# Substitutions in an antibody Fv designed against acyl carrier protein

A phenylalanine in a surface loop was the most distinctive residue of the site on the target, an acyl carrier protein from Pseudomonadota. All structures and outcomes here came from computational prediction, and none was tested experimentally.

Target sequence: MEKHQIFSIVTENIKTVLPFLKDHKFNDSDRLVDLGANSVDRVEIVAMTLEDIALHLPLLETSSANNLGELVDFLHAKI

Starting Fv: VH: EVQLLESGGGLVQPGGSLRLSCAASGFISRIPFTNWVRQAPGKGLEWVSSILAKIGLTYYADSVKGRFTISRDNSKNTLYLQMNSLRAEDTAVYYCAGYDSPTDEEVWGQGTTVTVSS VL: DIQMTQSPSSLSASVGDRVTITCRSSQRITKRVNWYQQKPGKAPKLLIFVADILQSGVPSRFRGSGSETDFTLTISGLQPEDSATYYCQQSFDIPFTFGGGTKVEIK

In silico complex, binder last:
């Protein structure tokens, strides 16, 4: 699975959890906090993404990622 | 901690304009999603407008769309609401509010009163 | 727009009572409901977000529950300082609509 495929999965899950972002053009530098995600939203987005890519790891391991690009890089490295 | 304080309210005639300011005592950039909410005398709360300043998205209630403009200047630690073509039904206390996403804390100002009357 | 129908519009109860306020959305909104307390002349104060998570510093006698369309705020052991107007708000999608409010008075 390529990084751009993971990025697409992440952004679709963001729009599912936060419908008011449906028209936003996401980029690597976006941060979930800056997108208006609260702590529950962030957990839900990441959990949905882990399920979608069939990756079994604790959610806390993703907490070091500061933006979408870092999140995608981290998830890609764990596949 | 971020604290918010509104100003710029007052008495204005119908068709007039006002600009509300919401000054932050901390870093307003820590509150990515900032909002205006109003309350008409003796009435409930009504969402007016929101801004996600970092990503450049703004949202408006249908009742104010085209007349009000929300903006935020992070370098000045200030949220603004430019209100044009004011109507009697815009009479309310206007609150600014923000959600501190790292802590899930919501911060509200004390409100500023706008009265639209002849 | 998502309508939030709140009931009752007012209630009167004694100190120590359990009171229940309900809020129904016109569509499914997952658990994305906030509950606010507002005292006269003051800004609203967030009590509960995501239907059932207490905000820091909120007394444990406040409890939220529900999902999708039906939501409840419960105050167990009503105190004199709980005299206020309570609002629900959906936080799912714009416009972020509020319920009509419930005024709680102490007998």
């Amino acid at each position: 699975m390529e990084k751009h495929q993971i990025f697409s999965i992440v952004t679709e899950n963001i729009k599912t959890v936060l419908p008011f972002l449906k028209d936003h053009k996401f980029n690597d530098s976006d941060r979930l906090v800056d997108l208006g995600a609260n702590s529950v939203d962030r957990v839900e987005i990441v959990a949905m993404t882990l399920e979608d890519i069939a990756l079994h790891l604790p959610l806390l391991e993703t907490s070091s990622a500061n933006n979408l690009g870092e999140l995608v890089d981290f998830l890609h490295a764990k596949i | 901690e971020v604290q918010l304080l509104e100003s710029g309210g007052g008495l204005v005639q119908p068709g007039g304009s006002l600009r509300l300011s919401c000054a932050a005592s901390g870093f307003i950039s820590r509150i990515p999603f900032t909002n205006w909410v109003r309350q008409a005398p003796g009435k409930g709360l009504e969402w007016v407008s929101s801004i996600l300043a970092k990503i450049g998205l703004t949202y408006y209630a249908d009742s104010v769309k085209g007349r009000f403009t929300i903006s935020r200047d992070n370098s000045k630690n200030t949220l603004y609401l430019q209100m044009n073509s004011l109507r009697a039904e815009d009479t309310a206390v206007y609150y600014c509010a923000g959600y501190d996403s790292p802590t899930d804390e919501e911060v509200w100002g004390q409100g500023t009163t706008v009265t639209v009357s002849s | 727009d998502i309508q939030m129908t709140q009931s009752p519009s007012s209630l009167s109860a004694s100190v120590g009572d359990r009171v229940t306020i309900t809020c129904r959305s016109s569509q499914r909104i997952t658990k994305r409901v906030n509950w606010y307390q507002q005292k006269p002349g003051k800004a609203p104060k967030l009590l509960i977000f995501v239907a059932d998570i207490l905000q820091s510093g909120v007394p444990s006698r406040f409890r939220g529950s529900g999902s999708e369309t039906d939501f409840t705020l419960t105050i167990s052991g009503l105190q004199p300082e709980d005299s206020a107007t309570y609002y629900c708000q959906q936080s799912f999608d714009i416009p972020f609509t509020f319920g009509g409010g419930t005024k709680v008075e102490i007998k």

Numbering is sequential along each chain. Binder residues carry the prefix VH or VL, and unprefixed residues belong to the target.

In the starting model, that phenylalanine, F20, lay against VH F33, VH L52, VH Y59 and VL F96. Other binder side chains covered P19, H24 and L35, while VH D104 hydrogen-bonded to S39 and VL R32 paired with D41 and E44. Each mutant was built on, and compared with, the best design so far, called the template.

## 1. VH F33H/S101A and VL D93F

Predicted binding after VH F33H/S101A and VL D93F was far weaker. In the template, VH F33 rested on F20, VH S101 grazed V33 and VL D93 lay against P19. The mutant could not be placed reliably, leaving its contacts unknown. A more polar ring beside F20 may have been costly, but no substitution was tested alone.

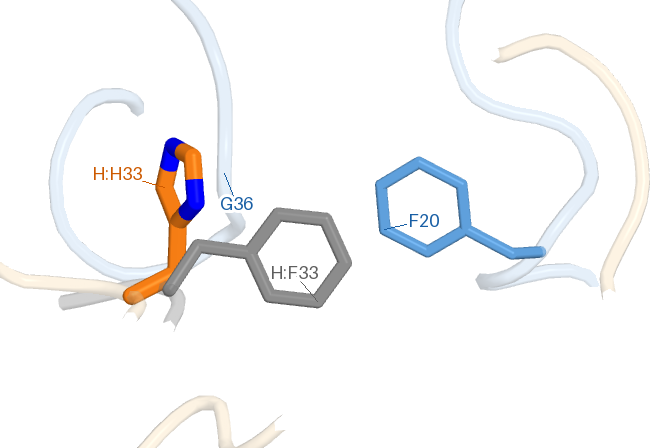
VH F33H near F20 and G36, with the old side chain gray, the new one orange and target residues blue. Each close-up shows one of several predicted models, with close polar atoms joined by dashes; the description keeps to bonds found in a majority of the models.

## 2. VH P32W

Relative to the template, VH P32W seemed to disfavor complex formation in the model. The proline had fitted against V33 and D34, whereas tryptophan found no stable partner. The binder shifted, separating VH F33 and VH L52 from F20, and VH I55 from H24. The bulky indole probably did not fit the space occupied by the compact proline.

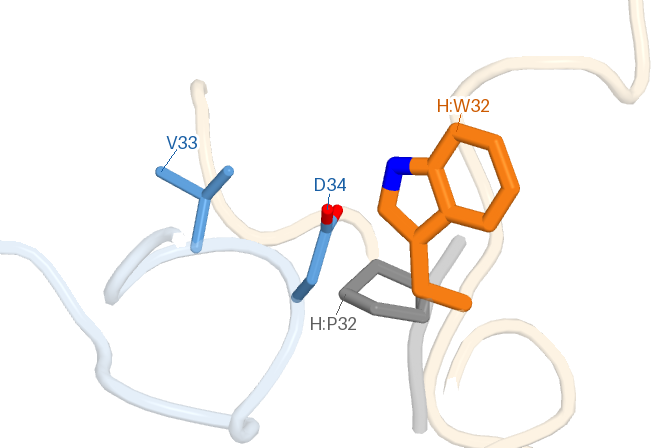
VH P32W with target V33 and D34.

## 3. VH F33E/L52S/Y59W

In this binder, VH F33E/L52S/Y59W greatly reduced predicted binding. The original side chains all contacted F20. In the shifted complex, VH E33 only brushed N38, VH S52 met E44 and VH W59 lay on V40, while VH I55 left H24. Dismantling the nonpolar surroundings of F20 was a likely cause, though the individual effects could not be separated.

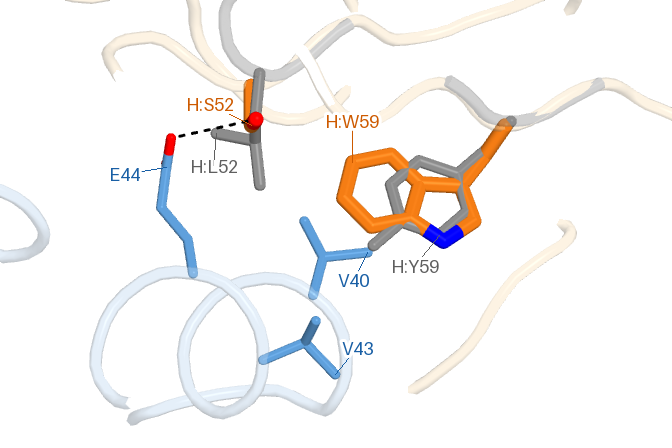
VH L52S/Y59W with target V40, V43 and E44, the old binder superimposed on the new pose.

## 4. VH L52F and VL R32A/I53K

With VH L52F and VL R32A/I53K, the interface was predicted to become much weaker. VH L52 had contacted F20 and L35, VL R32 had formed salt bridges with D41 and E44, and VL I53 had skimmed V40. No dependable arrangement emerged for the mutant. Alanine could not supply salt bridges, and phenylalanine may have crowded F20, but neither explanation was isolated.

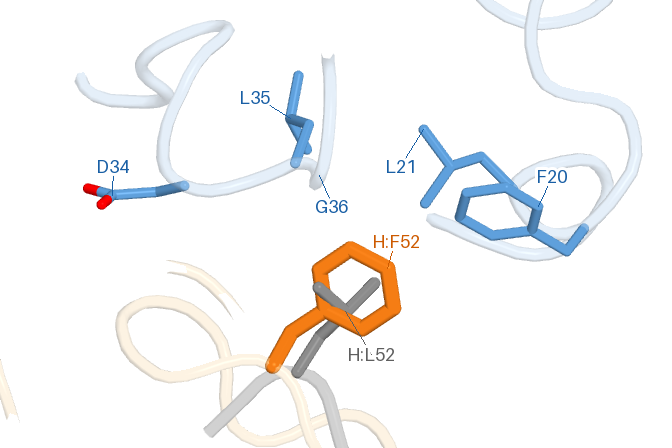
VH L52F superimposed on the earlier pose, with target F20, L21 and L35.

## 5. VH I55E and VL R32H/D93M

For VH I55E and VL R32H/D93M, the model indicated severely impaired binding. The template had VH I55 against H24 and L35, VL R32 paired with D41 and E44, and VL D93 on P19. The mutant's position was too uncertain to assign contacts. Plausible costs included a carboxylate beside nonpolar L35 and a mostly neutral histidine facing the acidic residues. The starting design remained the template.

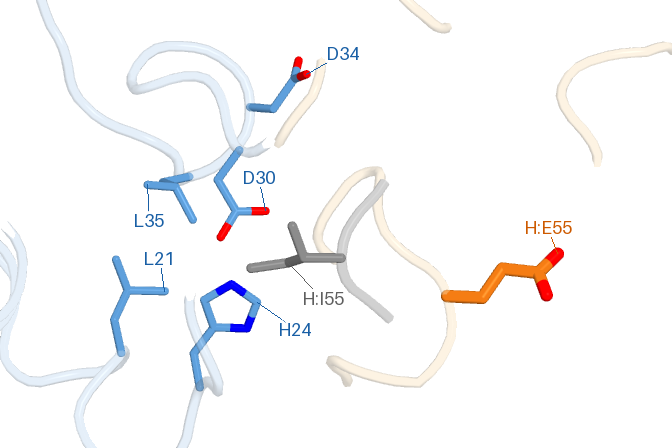
VH I55E superimposed on the earlier pose, with target H24, D30, D34 and L35.

## 6. VL I94V

Computed binding after VL I94V was stronger. Isoleucine had made only glancing contact with F20, whereas valine settled against the ring. Being shorter by one carbon apparently let this branched, nonpolar side chain fit more closely. The mutant became the template.

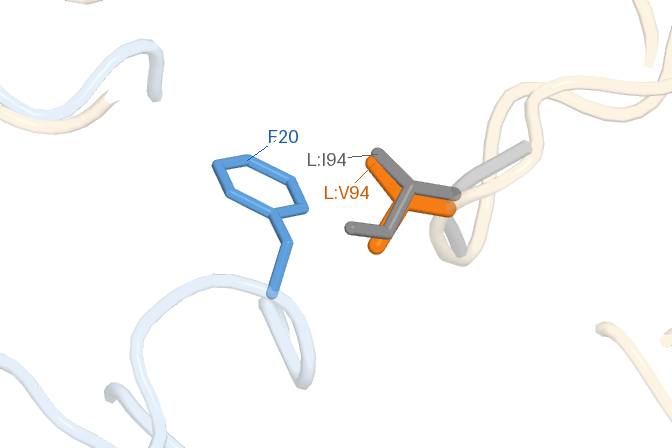
VL I94V with target F20.

## 7. VH L57E

Compared with the template, VH L57E appeared to strongly disfavor the modelled complex. Leucine had rested on H24, but glutamate kept no consistent contact, and the binder adopted a different pose. Lost packing and repulsion from the acidic target could both have contributed. The substitution was discarded.

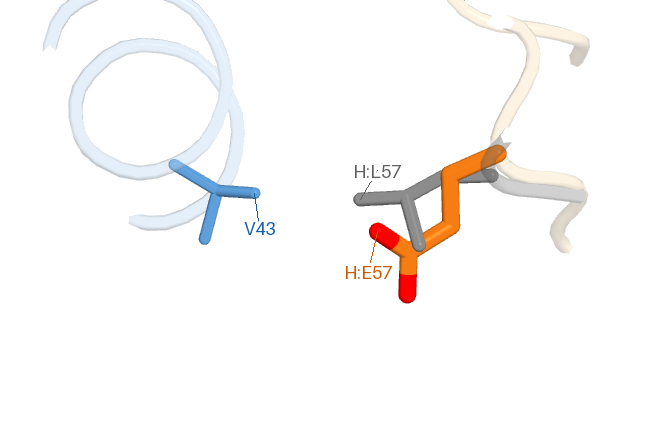
VH L57E with target V43, the old binder superimposed on the new pose.

## 8. VH Y99L and VL R32K/V33L

Together, VH Y99L and VL R32K/V33L boosted predicted binding. VL K32 kept the salt bridge to D41, gave up the one to E44 and added a hydrogen bond to the V17 backbone. VH L99 touched N38 more lightly than tyrosine had, and VL position 33 had no persistent target contact before or after. Elsewhere, VH F33 reached G36 and VH S101 lost contact with target V33.

Lysine may have suited the space between a carboxylate and a backbone carbonyl, although the gain could be credited only to the whole set. All three substitutions entered the template.

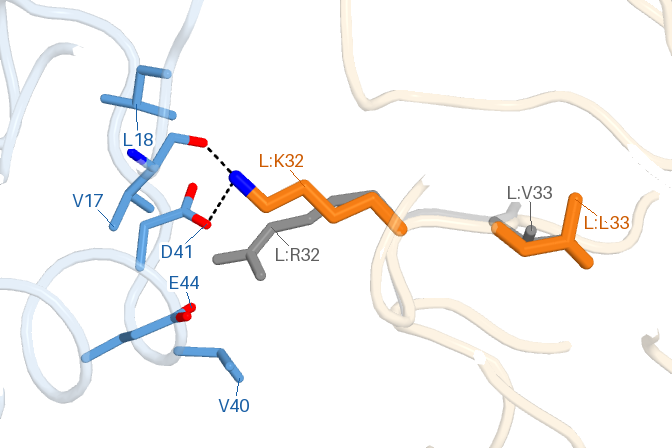
VL R32K/V33L with target V17, D41 and E44.

## 9. VH Y59M

Under VH Y59M, the modelled interface became neither appreciably stronger nor weaker. Methionine still lay against F20 but lacked the tyrosine's hydrogen bond to its backbone, suggesting that nonpolar contact mattered more here. Changes elsewhere may also have balanced out. VH L52 gained G36 and VL F49 gained N38, while VH F33 left G36, VH L57 left H24 and VH D104 lost its bond to the S39 backbone. The template kept tyrosine.

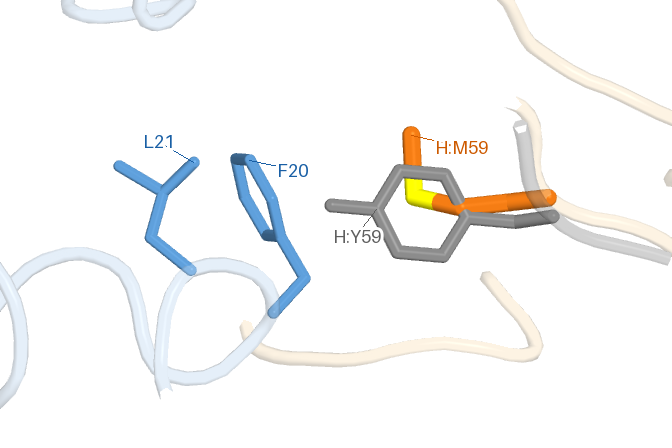
VH Y59M with target F20 and L21.

## 10. VL F96A

The prediction for VL F96A was essentially unaltered binding. Phenylalanine had contacted F20, which alanine no longer reached. VL F49 gained N38, while the contact of VH F33 with G36 and the bond from VH D104 to the S39 backbone disappeared. The other side chains around F20 presumably covered it adequately. The substitution was not retained.

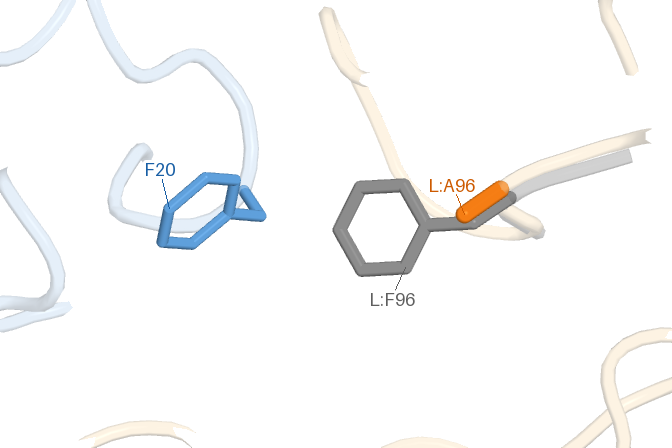
VL F96A with target F20.

## 11. VH K54Q

Binding after VH K54Q was predicted to be stronger. Lysine and glutamine both lay against D34, neither forming a salt bridge. VL F49 gained N38, VH F33 left G36 and VH D104 lost its bond to the S39 backbone. The same changes had accompanied mutants 9 and 10 without benefit, so the contacts did not explain the gain. This mutant became the template.

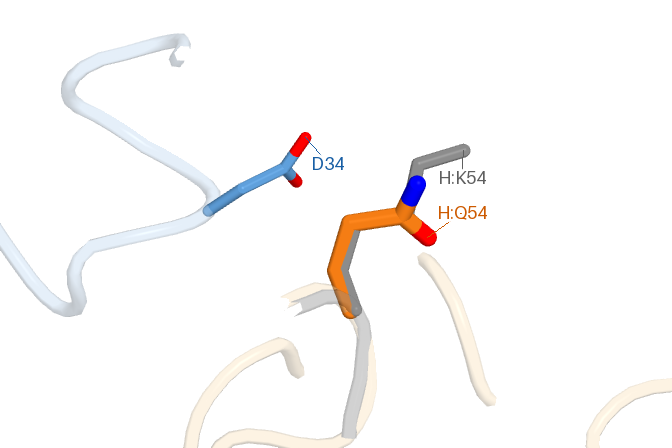
VH K54Q with target D34.

## 12. VH F33R/L57I/L99I

Relative to the template, VH F33R/L57I/L99I seemed to make the computed complex less favorable. VH R33 only grazed F20, where phenylalanine had packed closely. VH I57 preserved contact with H24, but VH I99 lost the faint contact with N38, and VL F49 also left that residue. Poorer coverage of F20 was a plausible but unisolated cause. The template was kept.

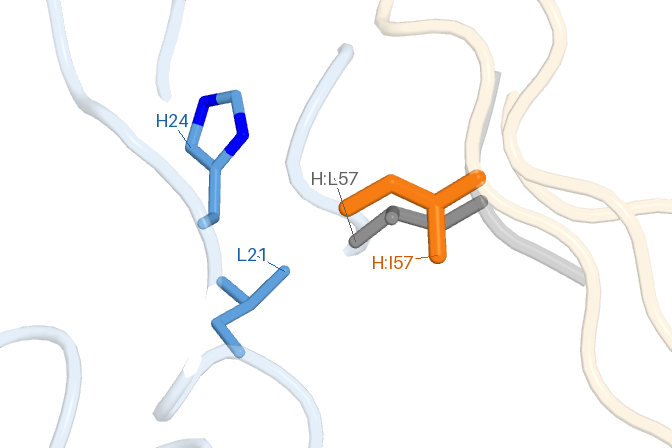
VH L57I with target L21 and H24.

## 13. VL F49Y

In this binder, VL F49Y did not noticeably alter predicted binding. The framework phenylalanine had rested on N38, which tyrosine merely brushed. That contact therefore seemed to contribute little, and the template retained phenylalanine.

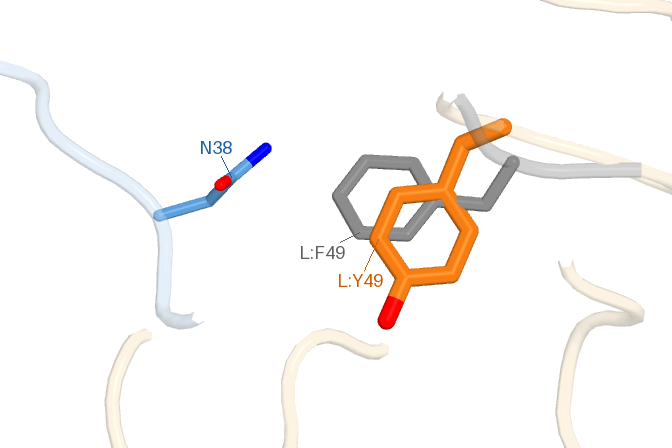
VL F49Y with target N38.

## 14. VH L57K

With VH L57K, the interface was expected to remain about as strong. Lysine lay against H24 as leucine had, probably through its hydrocarbon stem. The contrast with VH L57E suggested that this position, near D23, tolerated positive charge much better than negative charge. Leucine stayed in the template.

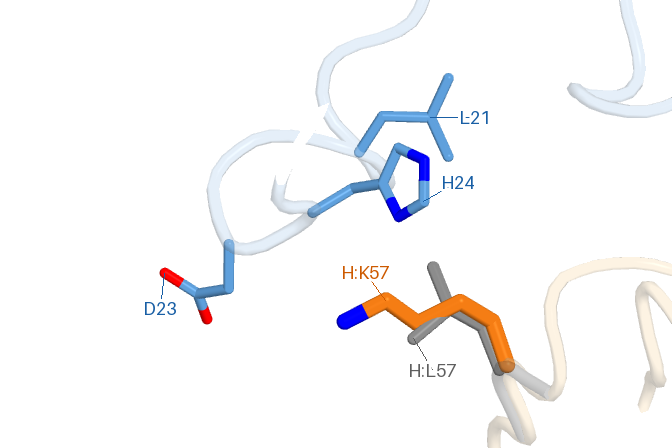
VH L57K with target L21, D23 and H24.

## 15. VL K31F/K32R/V94I

For VL K31F/K32R/V94I, the model returned greatly impaired binding. VL F31 reached V40 and E44, where lysine had made no lasting contact. VL R32 regained E44 alongside D41 but lost the V17 hydrogen bond, and VL I94 scarcely reached F20. VL V50 also left V40, and VH L57 left H24. Reversing the favorable VL I94V probably contributed, and the new ring may have displaced VL V50. The mutant was discarded.

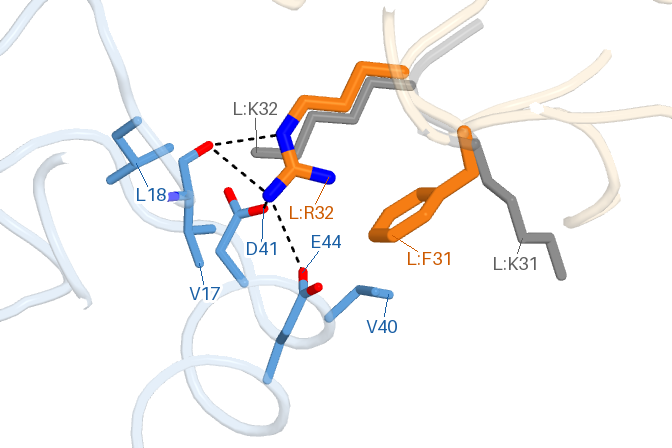
VL K31F/K32R with target V17, V40, D41 and E44.

## Final design and target preferences

The best design was mutant 11, carrying VH K54Q/Y99L and VL R32K/V33L/I94V. Its predicted binding was far stronger than that of the starting Fv, and its interface was modelled with confidence.

Final Fv: VH: EVQLLESGGGLVQPGGSLRLSCAASGFISRIPFTNWVRQAPGKGLEWVSSILAQIGLTYYADSVKGRFTISRDNSKNTLYLQMNSLRAEDTAVYYCAGLDSPTDEEVWGQGTTVTVSS VL: DIQMTQSPSSLSASVGDRVTITCRSSQRITKKLNWYQQKPGKAPKLLIFVADILQSGVPSRFRGSGSETDFTLTISGLQPEDSATYYCQQSFDVPFTFGGGTKVEIK

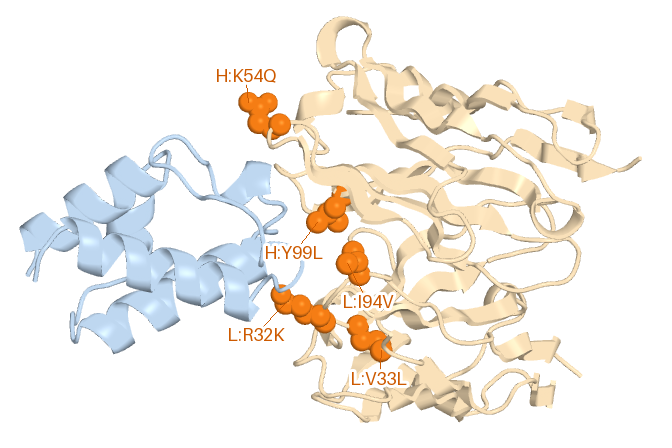
The final complex, with the target pale blue, the binder pale orange and side chains differing from the start as orange spheres.

The predictions favored a close, nonpolar enclosure of F20: an aromatic ring at VH 33, leucine at VH 52, tyrosine or methionine at VH 59, and valine over isoleucine at VL 94. The ring at VL 96 was dispensable. Beside this enclosure, they favored compact proline at VH 32, glutamine over lysine at VH 54, nonpolar VH I55 over H24 and L35, and leucine or lysine at VH 57.

On the polar side, the preferred design had VL K32 linking D41 to the V17 backbone and VH D104 bonded to S39. The latter was never varied, and the preferences at VH 33, VH 52, VH 55 and VL 32 rested only on combined substitutions. The predictions argued against a bulky ring at VH 32, acidic side chains near H24, and combinations that made the F20 enclosure polar or removed the positive charge facing D41.